Substitutions in a nanobody against an SH3b domain-containing protein

The target is an SH3b domain-containing protein from Actinomycetes, possibly a single domain of it: MRTPTLLRTRAGLATAAAVALTALTVGAGTAEAAGSHISSNSGGANLRTCASTSCGSLGYLTNGTGVSMQCWLDSQWVYPPSANYASNRWFRVSSHKGTGYVHSSLVANQTAVGHC

The starting nanobody, numbered sequentially along the chain, is: EVQLVESGGGLVQAGGSLRLFCAASGFTVDYYTMAWLRQAPGKRREWVALITKDGELYYADSVKDRFTISRDNAKNTVSLQMNSLKPEDTAIYFCARLEYGRPPLWGQGTQVTVSS

A model of the two together, with the target as the first chain:
């Protein structure tokens, strides 16, 4: 792990800099941040068999459910209230209910992935 | 012919305001979900605000409390009032008609530039 997460002294945004230091190298820096997970204004997300709200569901993933992002593709536009924001981007993800598709707005702590 | 035409863009100092207009022809704006999206250089087009055909309003978190979407059915227009503008609001702003199962209808866009 390597991020100096601790410091944001307001030495002005221009210098933001000196994120220093951190006296605290405890824990060998493996303190965990939440990984990619479901985060929906409606409480969860259906894990879809394809990238569309008309595709079947493999199951419902409640908010906080961890997912492993595999790739992205652009498909059906979905927008509020069915999504947290309007987008045509979807992710293929792995979860405890299998591999399927979720609308991009329903995934928090996204990681960089390639095109499917 | 079905068309969306945006207007009202321009150059404004940070902290200022602008009002964008979207004139629709060939369809009635209150029959569809209408949205504003924006695209900054080097970024994908992102959602800003939408008004559903039932009149419900939704905003991206980055513009909530600063931007207001409205619809004028008599003039067949959708407007975006933008207050407290910041340099990061600089983008081409697009009006869109959204519907499930079909690609969005886009206008040509209007440039908004916010100088610091």
């Amino acid at each position: 792990m390597r991020t100096p997460t601790l410091l944001r002294t307001r030495a002005g945004l221009a210098t933001a800099a000196a994120v220093a230091l951190t006296a605290l190298t405890v824990g060998a820096g493996t303190a965990e941040a939440a990984g990619s997970h479901i985060s929906s204004n409606s409480g969860g997300a259906n894990l879809r068999t394809c990238a569309s709200t008309s595709c079947g569901s493999l199951g419902y993933l409640t908010n906080g459910t961890g997912v492993s992002m595999q790739c992205w593709l652009d498909s059906q536009w979905v927008y509020p209230p069915s999504a947290n924001y309007a987008s045509n981007r979807w992710f293929r993800v792995s979860s405890h209910k299998g591999t399927g598709y979720v609308h991009s707005s329903l995934v928090a702590n996204q990681t960089a992935v390639g095109h499917c | 012919e079905v068309q969306l035409v945006e207007s009202g863009g321009g150059l404004v100092q940070a902290g200022g305001s602008l009002r964008l207009f979207c004139a629709a022809s060939g369809f009635t704006v209150d029959y569809y979900t209408m949205a504003w999206l924006r695209q900054a250089p080097g970024k994908r087009r992102e959602w800003v605000a939408l008004i559903t055909k039932d009149g419900e309003l939704y905003y991206a978190d980055s513009v909530k409390d600063r931007f207001t979407i409205s619809r004028d059915n008599a003039k067949n227009t959708v407007s975006l009032q933008m207050n407290s503008l910041k340099p990061e609001d600089t983008a081409i702003y697009f009006c869109a008609r959204l519907e499930y199962g079909r690609p969005p209808l886009w206008g040509q866009g209007t440039q908004v530039t916010v100088s610091s």

All structures and effects described here are computed, not measured in an experiment.

The first variant carries Tyr58Asn in the nanobody's CDR2 and ranks far lower than the starting design. Tyr58 lies against the target's Pro80 and Pro81, whereas with Asn58 the binder cannot be placed reliably. Proline rings pair well with an aromatic face, which a short, polar amide probably cannot replace.

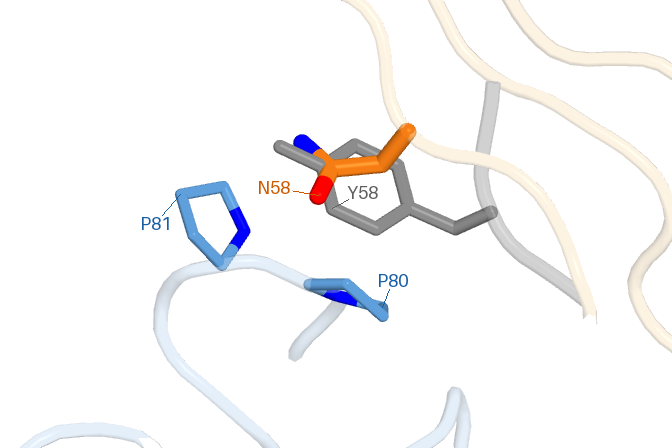
Tyr58Asn beside the target's Pro80 and Pro81, with the old side chain in gray, the new one in orange and target residues in blue. The close-ups each come from a single predicted structure, whose polar contacts are dashed; the text goes by what most predictions agree on, which may be fewer bonds.

Leu98Tyr, in CDR3, has a strongly negative predicted effect. Leu98 rests against the target's Tyr79, and the variant has no trustworthy pose to compare with it. One possibility is that the tyrosine hydroxyl lands in nonpolar surroundings without a hydrogen-bonding partner.

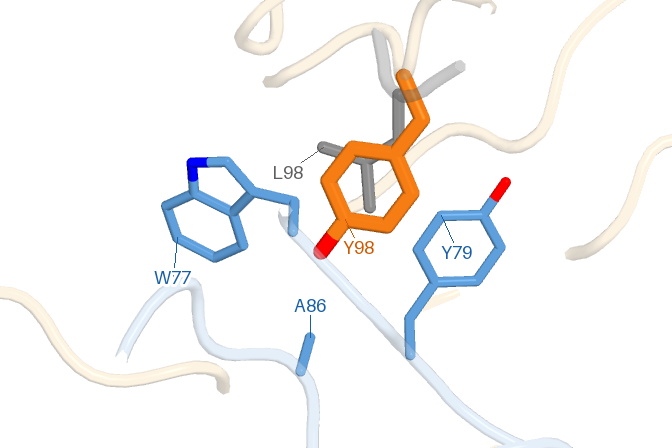
Leu98Tyr overlaid on the earlier pose, with the target's Trp77, Tyr79 and Ala86.

Combining Leu98Phe with Pro104Lys, both in CDR3, is predicted to impair binding severely. In the starting design Leu98 meets the target's Tyr79 and Pro104 meets its Trp77; the variant's placement is uncertain. Lysine trades a rigid, nonpolar ring for a flexible, charged chain, but this pair cannot tell us which substitution is responsible.

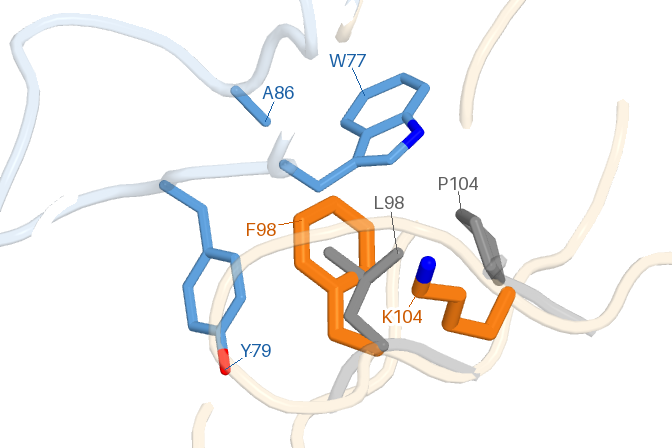
Leu98Phe and Pro104Lys overlaid on the earlier pose, with the target's Trp77, Tyr79 and Ala86.

With Thr33Val in CDR1, the nanobody is predicted to bind more tightly. Both residues contact the target's Tyr79. Valine has nearly the shape of threonine, with a methyl in place of the hydroxyl, so the gain plausibly comes from a more hydrophobic surface against the same ring. This variant becomes the current lead.

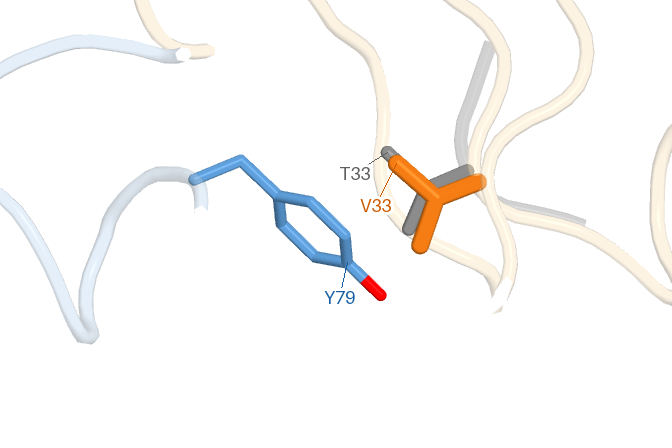
Thr33Val next to the target's Tyr79.

Glu99Met, in CDR3, ranks far lower than the current lead. Glu99 has no consistent contact with the target, yet the methionine variant cannot be docked with confidence. The contacts do not explain this, though an indirect effect on the loop's shape is conceivable.

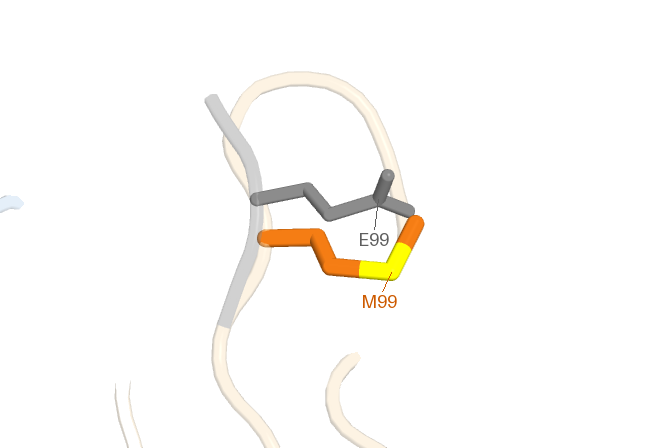
Glu99Met, with no target residue close enough to be drawn.

Leu50Arg in CDR2 together with Tyr100Val in CDR3 is predicted to destabilize the complex greatly. Leu50 sits against the target's Tyr79 and Pro80, while Tyr100 lies along its Val78 and Tyr79 and hydrogen bonds to Ser82. No reliable pose emerges for the variant. A charge on the nonpolar patch or the loss of the tyrosine's contacts could each be at fault.

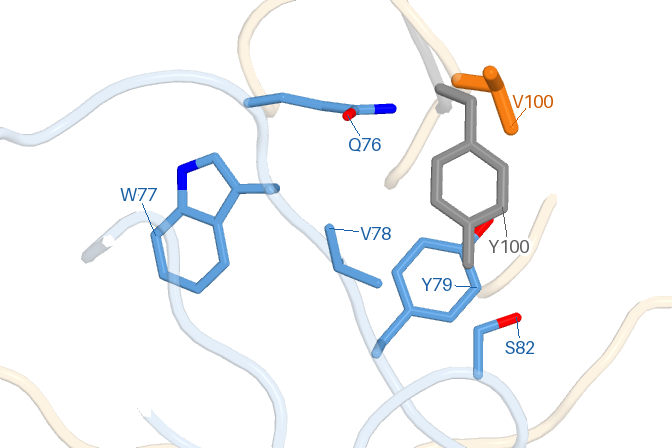
Tyr100Val overlaid on the earlier pose, with target residues Gln76 to Tyr79 and Ser82.

For Tyr100Lys alone, the predicted effect is strongly negative. The binding mode becomes uncertain once the ring that meets the target's Val78 and Tyr79 and the hydrogen bond to Ser82 are gone. In this background, at least, lysine seems unable to make up for them.

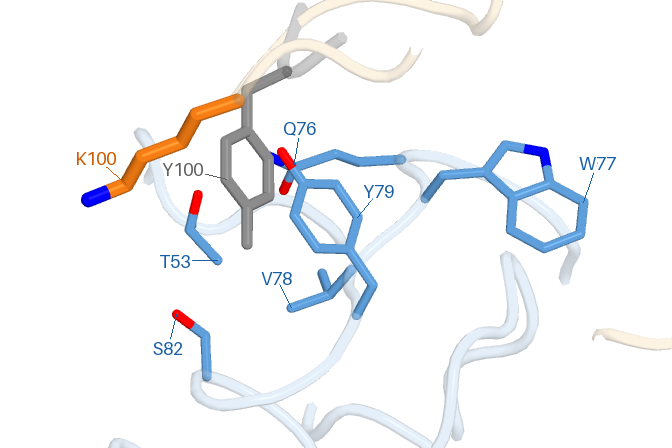
Tyr100Lys with the target's Thr53, Gln76 to Tyr79 and Ser82.

A variant with Tyr100Asn and the adjacent Gly101Ala is predicted to bind more weakly. Asn100 makes a backbone hydrogen bond with the target's Gln76 but gives up the tyrosine's contacts with Val78, Tyr79 and Ser82. Gly101 only grazes Gln76, and Ala101 has no lasting contact. The new bond apparently does not repay the losses, although the two substitutions cannot be separated.

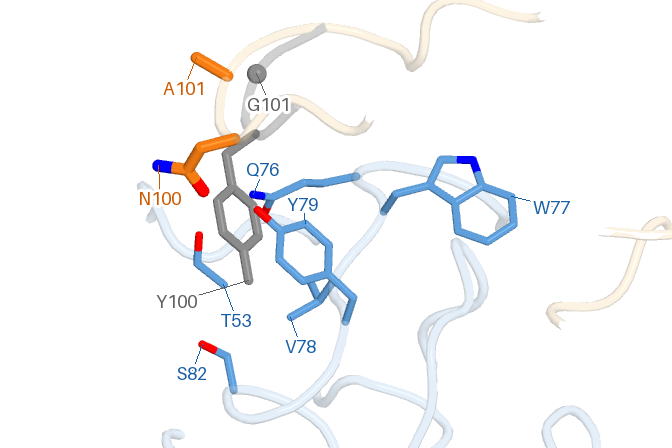
Tyr100Asn and Gly101Ala with the target's Thr53, Gln76 to Tyr79 and Ser82.

Val33Leu paired with Tyr58Trp ranks far lower. In the current lead Val33 touches the target's Tyr79 and Tyr58 covers its Pro80 and Pro81, but the variant has no well-defined placement. Both side chains grow, so crowding at either site is a reasonable guess.

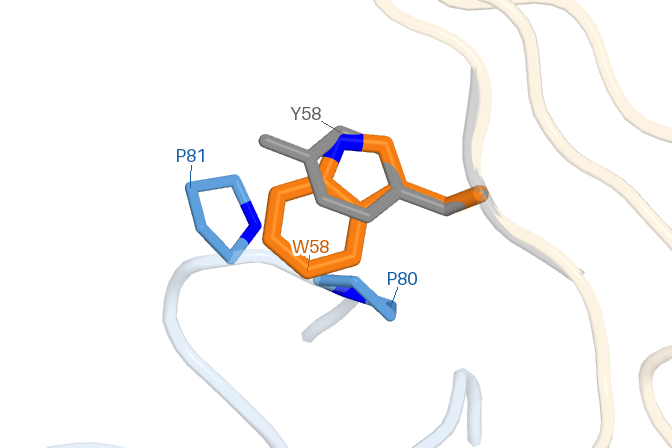
Tyr58Trp overlaid on the earlier pose, with the target's Pro80 and Pro81.

Tyr100Pro is predicted to impair binding severely. It removes the side chain that reaches the target's Val78, Tyr79 and Ser82, and the resulting pose is unreliable. Proline also restricts the backbone and lacks an amide hydrogen, which may distort CDR3.

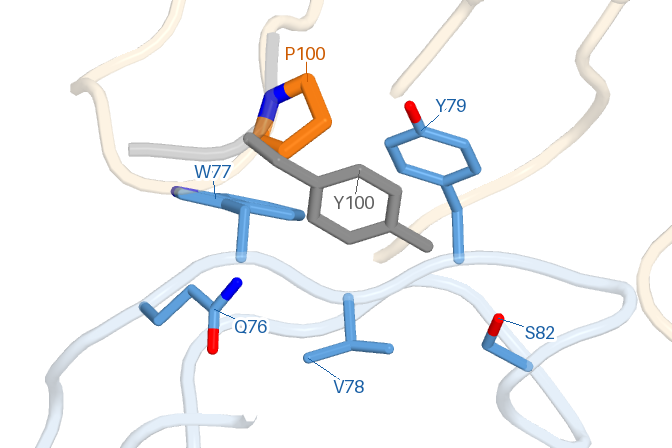
Tyr100Pro near target residues Gln76 to Tyr79 and Ser82.

With Tyr100Asp, the complex is predicted to be much less stable, and the binder again cannot be positioned with any certainty. A short carboxylate is costly to strip of water and is probably a poor substitute for the ring that lies against the target's Val78 and Tyr79.

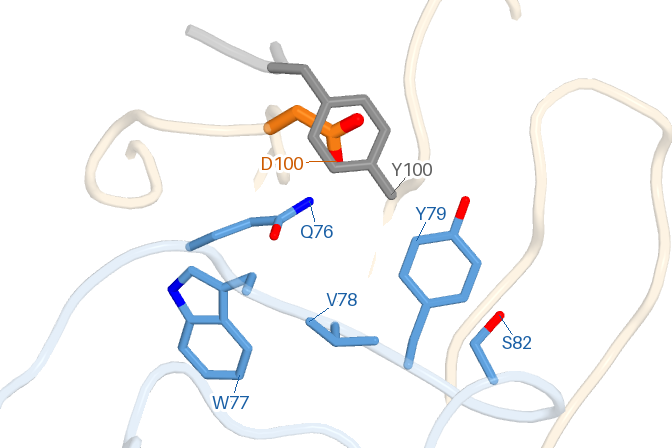
Tyr100Asp near target residues Gln76 to Tyr79 and Ser82.

Val33Ile ranks lower than the current lead. Val33 fits against the target's Tyr79, whereas the isoleucine variant yields no dependable pose. Isoleucine keeps the branching and adds just one carbon, which suggests that space here is limited and hydrophobicity helps only at the right size.

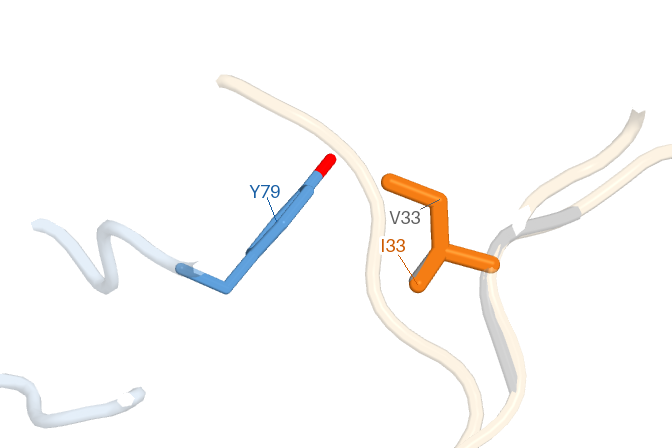
Val33Ile overlaid on the earlier pose, with the target's Tyr79.

Leu98Phe on its own is predicted to improve binding. Leu98 reaches only the target's Tyr79, while Phe98 also meets Trp77 and Ala86, so the larger ring seems to fill a nonpolar space between them. That fits the idea that the hydroxyl is the trouble with Tyr98, and it casts suspicion on Pro104Lys in the earlier pair, although both of those variants still have Thr33. The current lead now carries Val33 and Phe98. In its model, the binder's Tyr100 has switched partners, touching and hydrogen bonding to the target's Thr53.

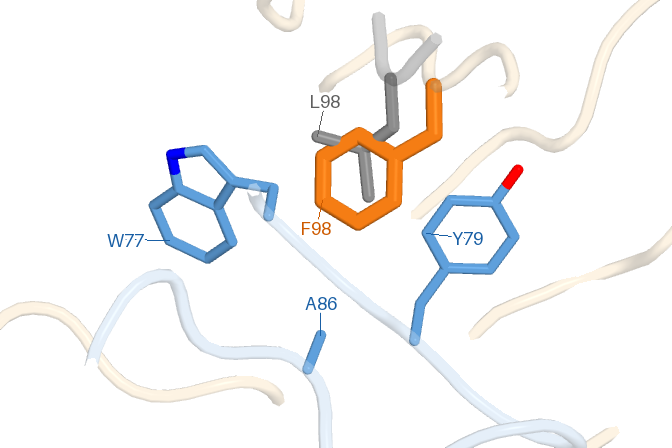
Leu98Phe among the target's Trp77, Tyr79 and Ala86.

In this new background, Tyr58Asn again has a strongly negative predicted effect. Tyr58 here contacts the target's Pro80, and its replacement leaves the pose unresolved. The extra packing at position 98 evidently does not compensate for losing this ring.

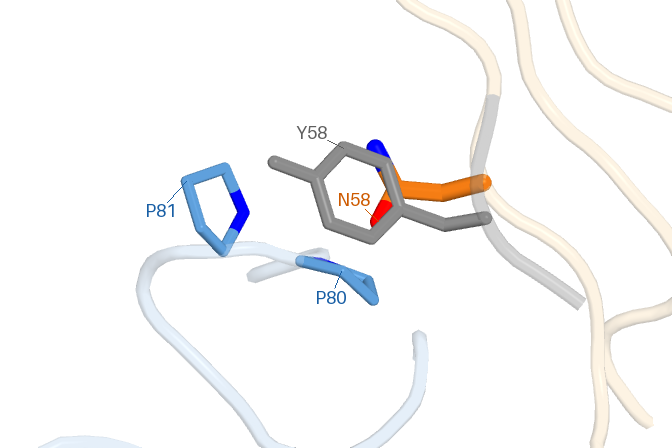
Tyr58Asn beside the target's Pro80 and Pro81.

Val33Thr with Tyr100Leu leaves predicted binding essentially unchanged, and the current lead stays. Thr33 keeps the contact with the target's Tyr79, while Leu100 exchanges the tyrosine's interactions with Thr53 for a backbone hydrogen bond to Tyr79. Since valine is favored over threonine earlier, Leu100 may be offsetting a loss at 33, but this is not tested separately. With Phe98 present, position 100 need not be aromatic.

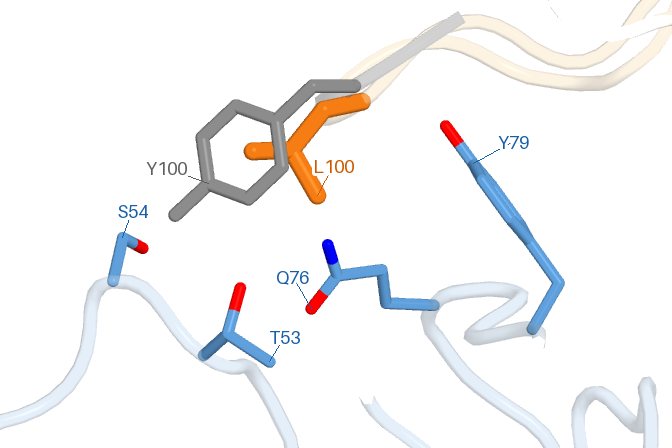
Tyr100Leu with the target's Thr53, Ser54, Gln76 and Tyr79.

The variant combining Phe98Glu and Tyr100Ser is predicted to bind far more weakly. It has no credible pose, having lost both the ring that meets the target's Trp77, Tyr79 and Ala86 and the one that meets Thr53. A carboxylate in the nonpolar site at 98 looks especially unfavorable, though Ser100 may contribute.

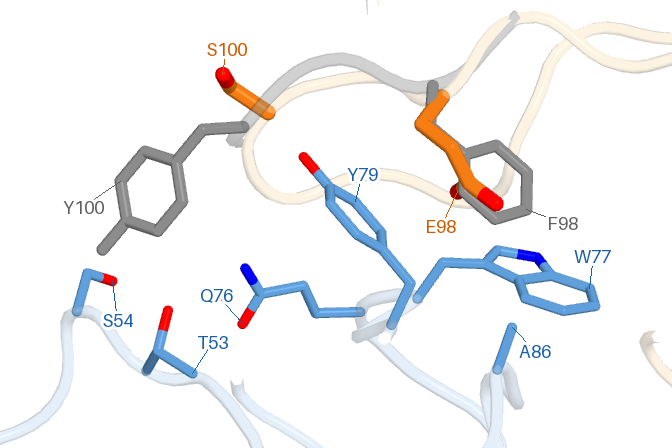
Phe98Glu and Tyr100Ser overlaid on the earlier pose, with the target's Thr53, Trp77, Tyr79 and Ala86.

Tyr100Asn plus Pro104Ala ranks far lower. Tyr100 in the current lead engages the target's Thr53 and Pro104 leans on its Trp77; with both replaced, the binder's position is in doubt. Alanine offers the indole less surface and loosens the loop, which could matter, but position 104 is not changed alone.

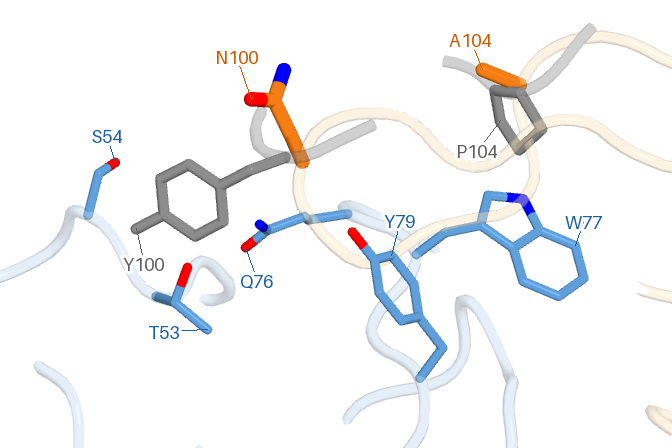
Tyr100Asn and Pro104Ala overlaid on the earlier pose, with the target's Thr53, Gln76, Trp77 and Tyr79.

Glu56Lys in CDR2 together with Tyr100Lys is predicted to stabilize the complex greatly. Neither residue at 56 has a persistent target contact. Lys100 drops the interactions with the target's Thr53 and makes a backbone hydrogen bond to Tyr79, while the binder's Leu50 loses touch with Pro80. These contacts hardly explain so large a gain, since Leu100 makes the same kind of bond, and the added positive charge may play a part. Tyr100Lys ranks far lower in the earlier background, so Phe98, Lys56 or both presumably make the difference. Both lysines pass into the current lead, with neither singled out as the cause.

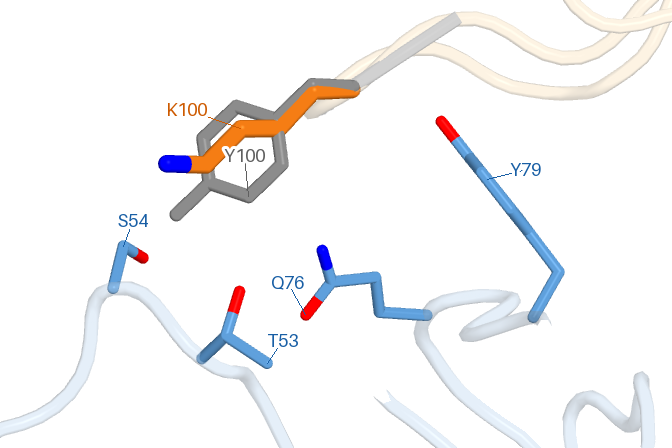
Tyr100Lys with the target's Thr53, Ser54, Gln76 and Tyr79.

Tyr58Phe has a roughly neutral predicted effect and is not carried forward. Phenylalanine lies against the target's Pro80 and Pro81 just as tyrosine does in the current lead. Set beside the asparagine variants, this suggests that the ring matters and the hydroxyl is dispensable.

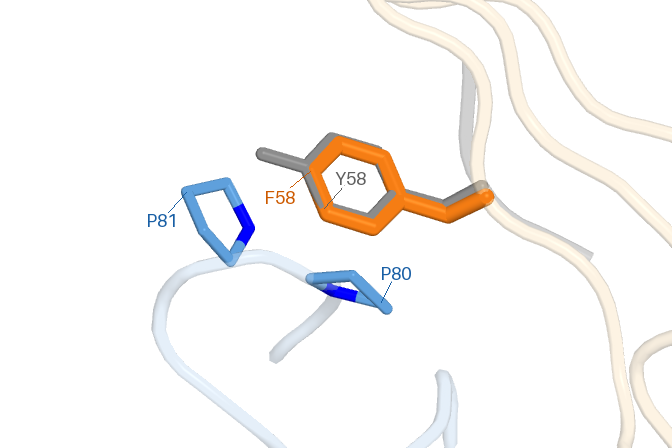
Tyr58Phe against the target's Pro80 and Pro81.

The best design overall carries Thr33Val, Glu56Lys, Leu98Phe and Tyr100Lys. It ranks far higher than the starting nanobody, and its interface is predicted with confidence.

Its sequence is: EVQLVESGGGLVQAGGSLRLFCAASGFTVDYYVMAWLRQAPGKRREWVALITKDGKLYYADSVKDRFTISRDNAKNTVSLQMNSLKPEDTAIYFCARFEKGRPPLWGQGTQVTVSS

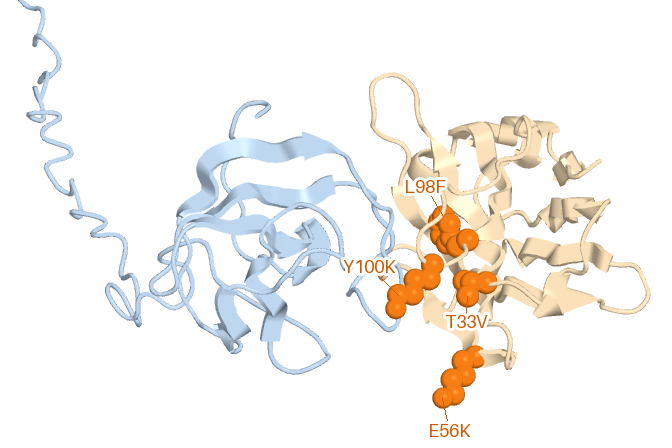
The whole final complex, with the target in pale blue, the binder in pale orange and the side chains that differ from the start as orange spheres.

The predictions favor a binder that covers the target's aromatic and proline-rich loop, from Trp77 to Ala86, with closely fitted nonpolar side chains. The target's Tyr79 is met by the binder's Val33, Leu50 and Phe98, and its Trp77 by Leu37, Phe98, Pro104 and Trp106. The binder's Tyr58 covers Pro80 and Pro81, and its Trp47 meets Pro80, Tyr85 and Ala86. The binder's Arg44 adds a salt bridge to Asp74 and a hydrogen bond to Asn88, despite lying against the like-charged Arg89. Positions 37, 44, 47 and 106 are never varied, so their importance is inferred from contacts alone.

Among the residues tried, the favored choices are a small, branched hydrophobe at 33, phenylalanine at 98, and tyrosine or phenylalanine at 58. Position 100 depends on context: tyrosine is preferred alongside Leu98, whereas lysine, with a backbone hydrogen bond to the target's Tyr79, does well alongside Phe98 and Lys56. The predictions argue against anything larger than valine at 33, asparagine at 58, polar groups at 98, and proline or aspartate at 100, at least alongside Leu98. Leu50 and Pro104 are best kept, although that evidence comes only from paired substitutions, and so is Glu99, even though it makes no consistent contact with the target.